Student: An arginine stands among hydrophobic side chains on the sheet of our target, the cystatin domain of rat histidine-rich glycoprotein.

The target sequence is: NTKDSPVLVDSFEDSEPYRKLARKALDKYKAENGDFASFRVERAERVIRMRGGERTSYFIEFSVRNCSTQHFPRHPPVFGLCRVVLTYSTEASDLETPEYTDLICE

The starting antibody Fv is: VH: EVQLVQSGAEVKKPGASVKVSCKASGYTFGGYFMHWVRQAPGQGLEWIGGIYPSPGLTVYRRKFQGRVTMTADTSTSTVYMELSSLRSEDTAVYYCARMGLRDGLGVWGQGTLVTVSS VL: DVQVTQSPSSLSASVGDRVTITCRSSQSLTNSNGRSYLSWYLHKPGKAPQLLIYEGSNRRSGVPDRFSGSGSGTDFTLTISSLQPEDFATYYCMQDLSPPLTFGQGTKVEIK

Predicted structure:
């Protein structure tokens, strides 16, 4: 089902546009599952854009900070790492709603 | 426990295709890249490509572009790697391996020997 | 593409020896958050590769503490502090900062 078109791969460092995408993914997950209510996006740790065929996909790994101190008051807030893939049409992002994969966090 | 179990050895003639499967268990299948790595006799490890099963996002090493296809079946938690137009140089053990969030390629399948001979 | 190069290609050593293997990449594998996208693997004939070290220096659970990784940026080192009989194998570094994933050419550690 995939096209044999070349795939262009670019890497990006942490920046607000990518943190914003990560926040949208985390907020969607929270709305659907109720988990991670106290967690907030800290940094977009690794962003890989894969362009080719009819699609552009962003693989985003991001760190999250647990903003609840009551879980273990003797310990610092727990950081976790999450990952999502967002897919847009290759006509650029005039569509405001990419398809998101399920969020994976550890 | 995360496990990857691959299909059995294959013997093929030049010009044929081979399709190797890798069945995963013990984790959220669609949320991790599955990579394919091979080792030809006397050679080092060579990355072929990878697939993120949901949404079926693939990335291939340039030298295999055009003759490798990776697919995933989320209902059976299985990824497939198909390599076409086989040559004797494609004789190798093929491994699937899961990319973790922090720990590289932490889980590997047992390997599948593909032999290409006339 | 990011290339990684190992040194040496092979070495001979005795049980008890300290062994050092280096891996050099064509560009930094350490991003601005301080994470290094470099891992080390052990590979024996007939077996799947085994992850030893991830993120440059973190030993995987269950890996003996004689294995250690160090380095950042473009230069990384795997050290085996006291070689054991089961450590004779081929070792690979690999970068996973971005596709294509690339392995070093391998370092074969042989008994003297």
């Amino acid at each position: 089902n995939t096209k044999d078109s070349p795939v262009l791969v670019d890497s990006f460092e942490d920046s607000e546009p990518y943190r914003k995408l990560a926040r949208k993914a985390l907020d969607k997950y929270k709305a659907e599952n109720g988990d991670f209510a106290s967690f907030r996006v800290e940094r977009a740790e690794r962003v890989i854009r894969m362009r080719g065929g009819e699609r552009t996909s962003y693989f985003i790994e991001f760190s999250v900070r647990n903003c609840s101190t009551q879980h273990f008051p003797r310990h610092p807030p727990v950081f976790g790492l999450c990952r999502v893939v967002l897919t847009y049409s290759t006509e650029a992002s005039d569509l405001e709603t990419p398809e998101y994969t399920d969020l994976i966090c550890e | 426990e995360v496990q990857l179990v691959q299909s059995g050895a294959e013997v093929k003639k030049p010009g044929a295709s081979v399709k190797v499967s890798c069945k995963a268990s013990g984790y959220t299948f669609g949320g991790y890249f599955m990579h394919w790595v091979r080792q030809a006799p006397g050679q080092g490890l060579e990355w072929i490509g990878g697939i993120y099963p949901s949404p079926g996002l693939t990335v291939y090493r340039r030298k295999f572009q055009g003759r490798v296809t990776m697919t995933a079946d989320t209902s059976t938690s299985t990824v497939y790697m198909e390599l076409s137009s086989l040559r004797s140089e494609d004789t190798a053990v093929y491994y699937c391996a899961r990319m973790g969030l922090r720990d590289g390629l932490g889980v590997w399948g047992q390997g599948t020997l593909v032999t290409v001979s006339s | 593409d990011v290339q990684v190069t190992q040194s040496p290609s092979s070495l001979s050593a005795s049980v008890g020896d300290r062994v050092t293997i280096t891996c050099r990449s064509s560009q930094s594998l350490t991003n601005s958050n301080g994470r290094s996208y470099l891992s080390w693997y052990l590979h024996k004939p007939g077996k799947a590769p085994q992850l030893l070290i991830y993120e440059g220096s973190n030993r995987r659970s269950g890996v003996p503490d004689r294995f250690s990784g160090s380095g950042s940026g473009t230069d990384f080192t795997l050290t085996i502090s006291s070689l054991q009989p089961e450590d004779f194998a081929t070792y690979y570094c690999m970068q996973d900062l971005s596709p294509p994933l690339t392995f070093g050419q391998g370092t074969k550690v042989e008994i003297k």

How does the antibody meet that arginine?

Tutor: That is target Arg83, which hydrogen-bonds to the VH Gly31 backbone and lies against VH Tyr52 and VH Leu101. Numbering is sequential along each chain, and residues without VH or VL belong to the target. All structures and binding effects here are model predictions, not experimental findings.

Student: The first design has VH Thr28Ser and VL Thr30Ser. The VH threonine rests on Ile104, while the VL one has no lasting contact. In which direction do they push binding?

Tutor: Nowhere; predicted binding stays put. VH Ser28 only grazes Ile104 and VL Ser30 remains free, so the lost methyl groups probably contribute little.

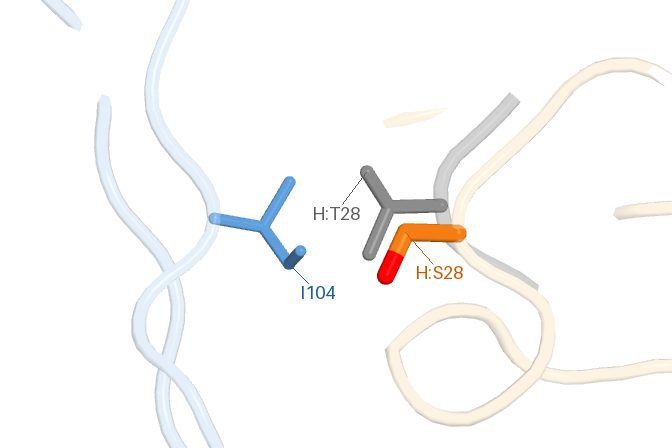
VH Thr28Ser is shown with the old side chain gray, the new one orange and target Ile104 blue. Here and below, any dashes link polar atoms that lie close in one sampled model; the discussion ignores those that don't recur across predictions.

Student: VL Asn33 hydrogen-bonds to Glu45, and VL Arg35 forms a salt bridge with Glu61. Should VL Asn33Tyr with VL Arg35His be considered a gain-of-binding variant?

Tutor: No, it is predicted to lose binding. The tyrosine reaches Glu42 and Arg43, but the shorter, mostly neutral histidine finds no partner. The broken salt bridge is a likely cause, though neither mutation appears alone.

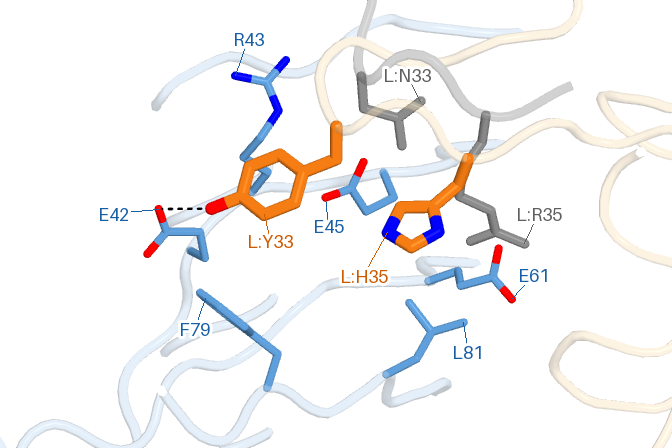
VL Asn33Tyr and VL Arg35His appear with target Glu42, Arg43, Glu45 and Glu61.

Student: VH Tyr52 touches Phe59, Arg83, Val85 and Thr101, while VH Leu101 spans Leu81, Arg83 and Ile104 through Glu106. Is VH Tyr52Phe with VH Leu101Trp expected to enhance or reduce affinity?

Tutor: It is expected to do neither. Phenylalanine keeps most of the packing, and tryptophan adds hydrogen bonds to Arg83 and Glu106. However, CDR-H1 loses its packing against Ile104, which may cancel any benefit.

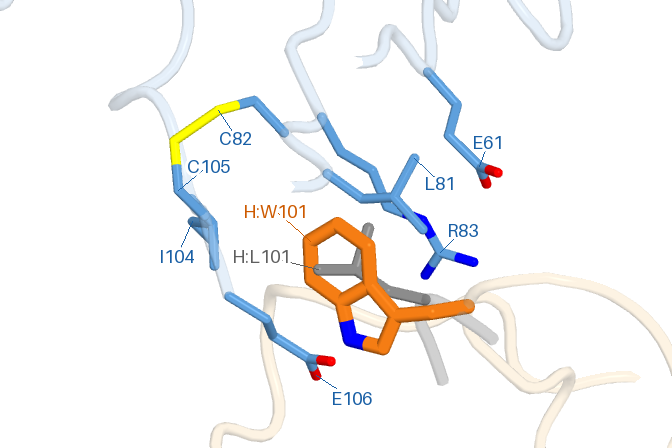
VH Leu101Trp appears with target Leu81, Arg83, Ile104 and Glu106.

Student: Which way do VH Tyr52Gln, VL Asn33Glu and VL Asp96Ser push binding? They replace the ring on Phe59, the partner of Glu45 and a residue whose backbone bonds to Arg46.

Tutor: Neither way, in the model. Glutamine keeps only Val85, glutamate forms a salt bridge with Arg43, and serine preserves the backbone bond. The new charge pair may offset the lost packing.

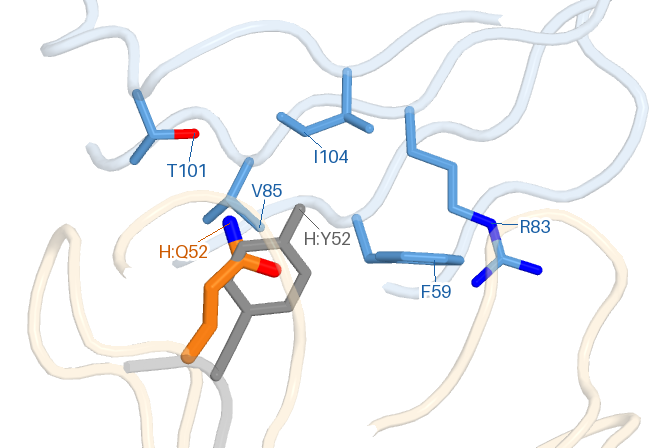
VH Tyr52Gln appears with target Phe59, Arg83 and Val85.

Student: Do VH Tyr52Leu, VH Thr58His and VL Tyr37Glu make a gain-of-binding variant? The old residues respectively cover the Phe59 patch, brush Thr2 and lean on Arg46.

Tutor: No, predicted binding falls sharply. The model cannot place this antibody reliably, so there are no contacts to explain why. Removing both aromatic rings at once may be too costly.

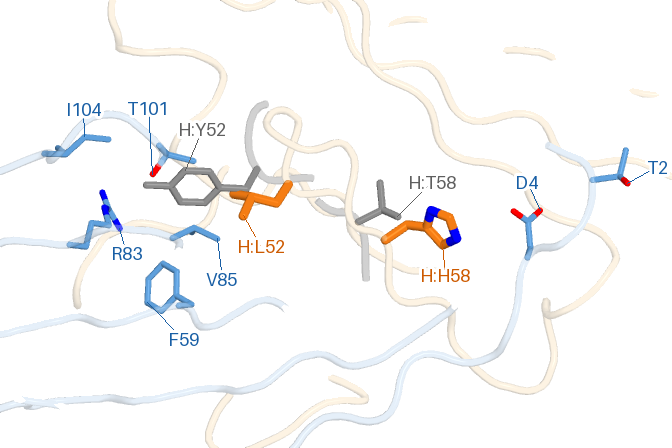
VH Tyr52Leu and VH Thr58His appear with target Thr2, Phe59, Arg83 and Val85.

Student: VH Pro55 skims Val85, Thr87 and Thr101, and VH Leu57 lies on Met50 and Ser57. Is VH Pro55Thr with VH Leu57Tyr affinity-enhancing or affinity-reducing?

Tutor: Neither is expected. Threonine reaches Tyr100, and tyrosine hydrogen-bonds to the backbone of Arg55 and Thr56. Some packing against Arg83 and Ile104 disappears, so this looks like an even trade.

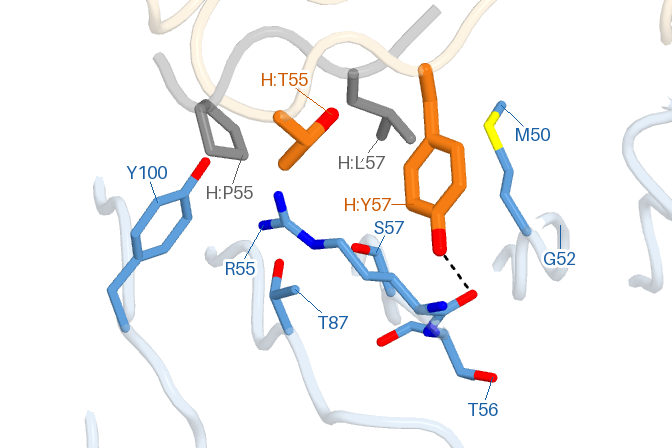
VH Leu57Tyr and VH Pro55Thr appear with target Met50, Arg55, Thr56 and Tyr100.

Student: Where does VH Leu101Arg alone push binding, given the leucine's contacts with Leu81, Arg83 and Ile104?

Tutor: Computed binding holds level. Arginine lies along Gly80, Leu81 and Glu106, bonding to the Glu106 backbone. Its long hydrocarbon stem plausibly stands in for leucine.

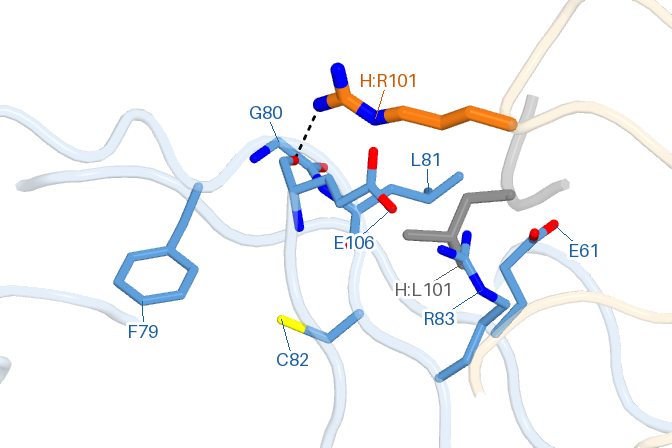
VH Leu101Arg appears with target Gly80, Leu81 and Glu106.

Student: Do VH Leu57Phe, VL Ser98Leu and VL Pro100Met count as a gain? The old leucine meets Met50 and Ser57, the serine grazes Ser11 and Ile48, and the proline has no steady partner.

Tutor: No, the predicted effect is neutral. Phenylalanine extends to Phe59 and Val85, and the new leucine reaches Arg46. Losses elsewhere, including the bond from VL Ser32 to Arg43, may balance that.

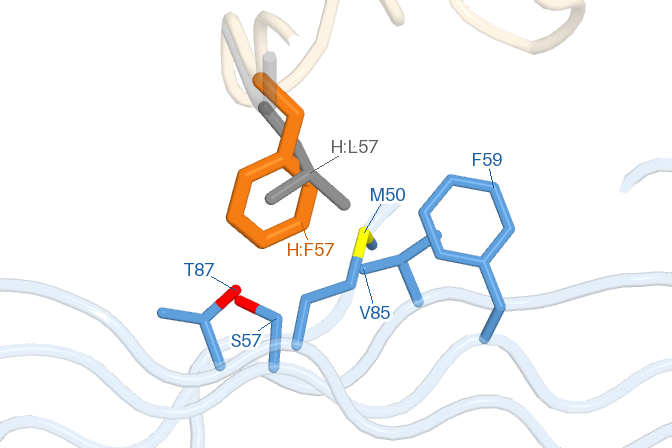
VH Leu57Phe appears with target Met50, Ser57, Phe59 and Val85.

Student: In CDR-L3, VL Pro99 sits against Ile48. Should VL Pro99Leu enhance or reduce affinity?

Tutor: It is expected to enhance it, and this design replaces the start as the incumbent, our best so far. Leucine only brushes Val9, Ile48 and Met50, but VH Val59 now meets Met50 and VL Ser98 bonds to Ser11. Removing proline's backbone constraint may let the interface settle.

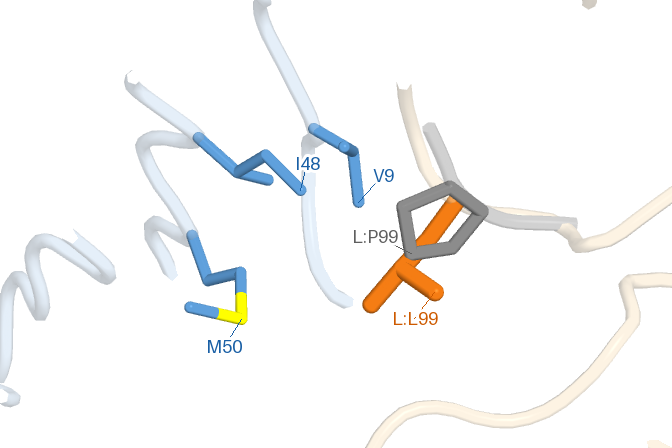
VL Pro99Leu appears with target Val9, Ile48 and Met50.

Student: In that incumbent, VH Tyr32 touches Ile104, the VH Gly100 backbone bonds to Arg83, and VH Arg102 rests on Leu81. In which direction do VH Tyr32Trp, VH Gly100Gln and VH Arg102Val push binding?

Tutor: Downward, by prediction. Tryptophan and valine keep those partners, but glutamine loses the Arg83 bond, and VH Phe33 and VH Tyr52 leave Phe59. CDR-H3 may need glycine's flexibility, although the mutations cannot be separated.

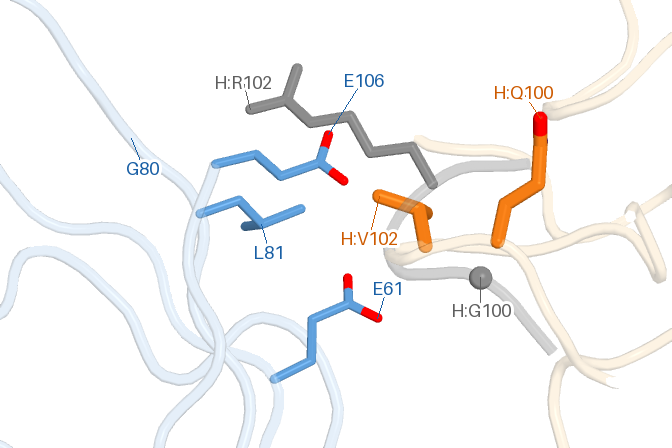
VH Arg102Val and VH Gly100Gln appear with target Glu61, Leu81 and Glu106.

Student: Is VH Leu57Ile with VL Asn33Gly a gain-of-binding variant? The leucine contacts Met50 and Ser57, while the asparagine touches Arg43 and bonds to Glu45.

Tutor: Yes, it gains predicted binding, and both mutations join the incumbent. Isoleucine keeps only Ser57 and glycine hardly reaches Arg43, so their own contacts do not explain it. The benefit may be indirect, since VH Phe33 gains Met50 and VH Tyr32 bonds to Glu106.

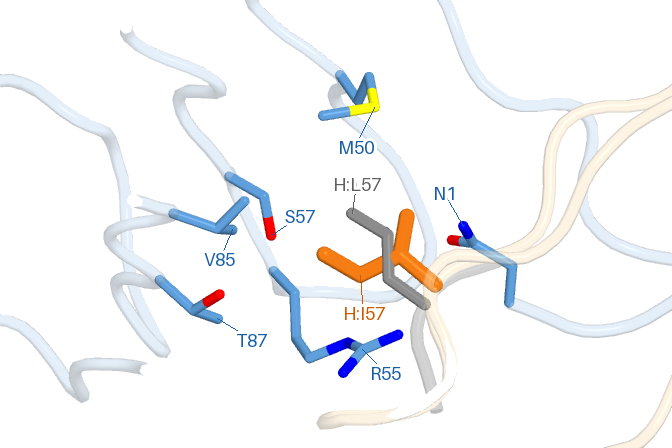
VH Leu57Ile appears with target Met50, Ser57 and Val85.

Student: VH Gly31 and VH Thr58 bond through their backbones to Arg83 and Asn1, respectively. Is VH Gly31Val with VH Thr58Ser enhancing or reducing?

Tutor: It is expected to be neither. Serine still bonds to Asn1, while valine exchanges the Arg83 bond for packing against Ile104, apparently of similar worth.

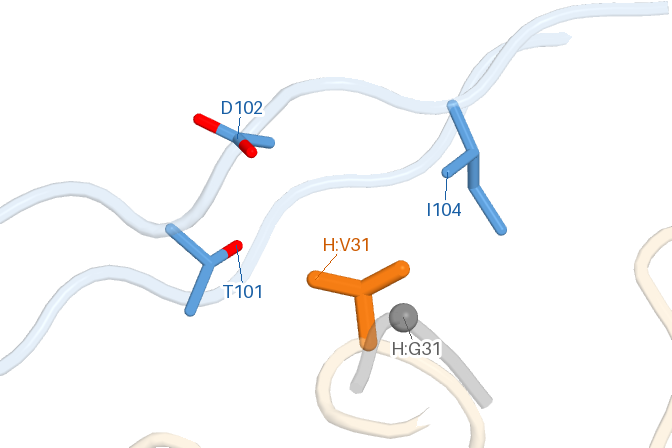
VH Gly31Val appears with target Thr101, Asp102 and Ile104.

Student: VH Met99 lightly touches Arg46, Phe59 and Arg83, and VL Ser32 hydrogen-bonds to Glu13 and Arg43. Which way do VH Met99Asp and VL Ser32His move binding?

Tutor: Downward, in the model. Aspartate forms a salt bridge with Arg83, but VH Gly31 loses its bond there, and histidine merely rests on Glu13. The salt bridge may not repay the lost hydrogen bonds and the cost of taking a charge out of water.

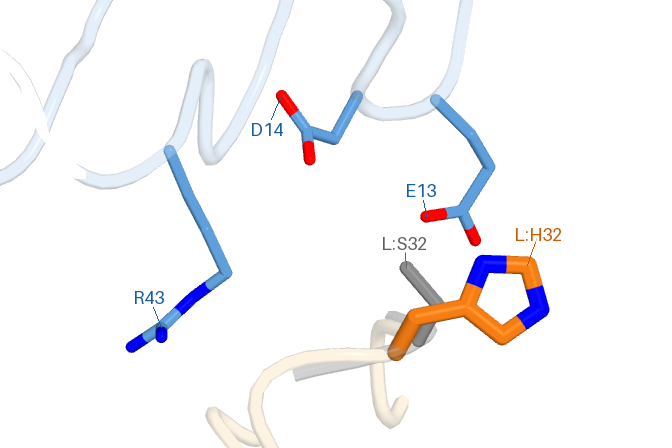
VL Ser32His appears with target Glu13, Asp14 and Arg43.

Student: Should VH Met99Gly, VL Arg60Ala and VL Ser98Gly be considered a gain? The methionine has those same light contacts, the arginine has no stable ones, and the serine skims Ser11 and Ile48.

Tutor: No, they lose predicted binding. VH Gly99 makes a backbone bond to Arg83 and the VL contacts at the mutated positions stay the same, but VH Phe33 leaves Met50. Both designs lacking the methionine suffer, suggesting that it supports nearby loops, though neither isolates it.

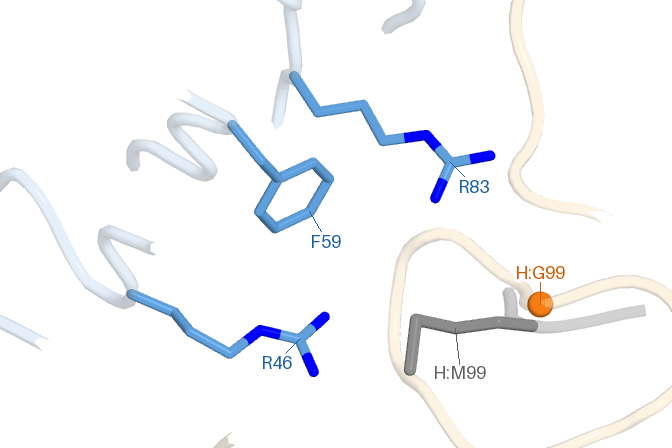
VH Met99Gly appears with target Arg46, Phe59 and Arg83.

Student: Are VH Pro55Arg, VL Tyr37Phe and VL Ser98Thr expected to enhance or reduce affinity? The proline grazes Arg55, Thr87 and Thr101, the tyrosine leans on Arg46 and bonds to the Glu45 backbone, and the serine brushes Ser11 and Ile48.

Tutor: They are expected to enhance it, and all enter the incumbent. The new arginine lies against Tyr100 and forms a salt bridge with Asp102, phenylalanine keeps Arg46, and threonine bonds to Ser11. The new polar contacts probably help, but the credit belongs to the set.

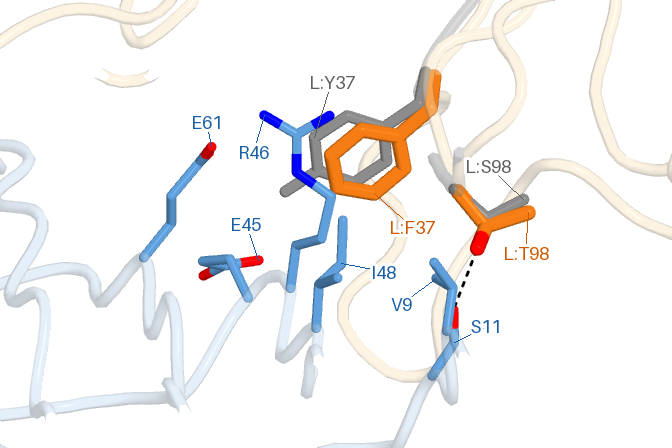
VL Tyr37Phe and VL Ser98Thr appear with target Ser11, Glu45, Arg46 and Ile48.

Student: Which design is best overall?

Tutor: This last one, predicted to bind far better than the start. It carries VH Pro55Arg, VH Leu57Ile, VL Asn33Gly, VL Tyr37Phe, VL Ser98Thr and VL Pro99Leu.

Its sequence is: VH: EVQLVQSGAEVKKPGASVKVSCKASGYTFGGYFMHWVRQAPGQGLEWIGGIYPSRGITVYRRKFQGRVTMTADTSTSTVYMELSSLRSEDTAVYYCARMGLRDGLGVWGQGTLVTVSS VL: DVQVTQSPSSLSASVGDRVTITCRSSQSLTNSGGRSFLSWYLHKPGKAPQLLIYEGSNRRSGVPDRFSGSGSGTDFTLTISSLQPEDFATYYCMQDLTLPLTFGQGTKVEIK

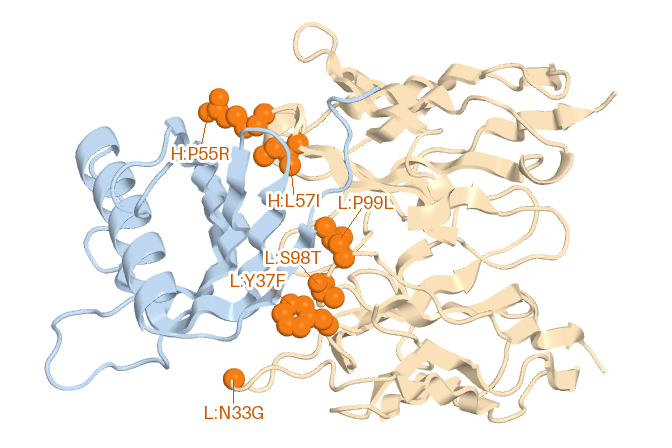
The final complex shows the target in pale blue, the binder in pale orange and side chains that differ from the start as orange spheres.

Student: So what does this target want from a binder?

Tutor: The predictions favor hydrophobic cover across the sheet: aromatic rings at VH 33 and VH 52 over Met50, Phe59 and Val85, VH Tyr32 on Ile104, and a sizeable side chain at VH 101 on Leu81. Arg83 is met by a backbone hydrogen bond.

Around that center they favor matched charges, with VH Arg55 facing Asp102, VL Arg35 facing Glu61 and VL Asp96 facing Arg46. They also favor a ring at VL 37 against Arg46, and small hydroxyl residues at VL 32 and VL 98 for Arg43 and Ser11. Leucine at VL 99 is the only gain traced to a single mutation, while isoleucine at VH 57 and glycine at VL 33 are favored as a pair.

The combined mutations argue against replacing VH Met99, VH Gly100 or VL Arg35, and against removing the rings at VH 52 and VL 37 together. Larger rings at VH 57 or VH 101 add local contacts but bring no predicted gain.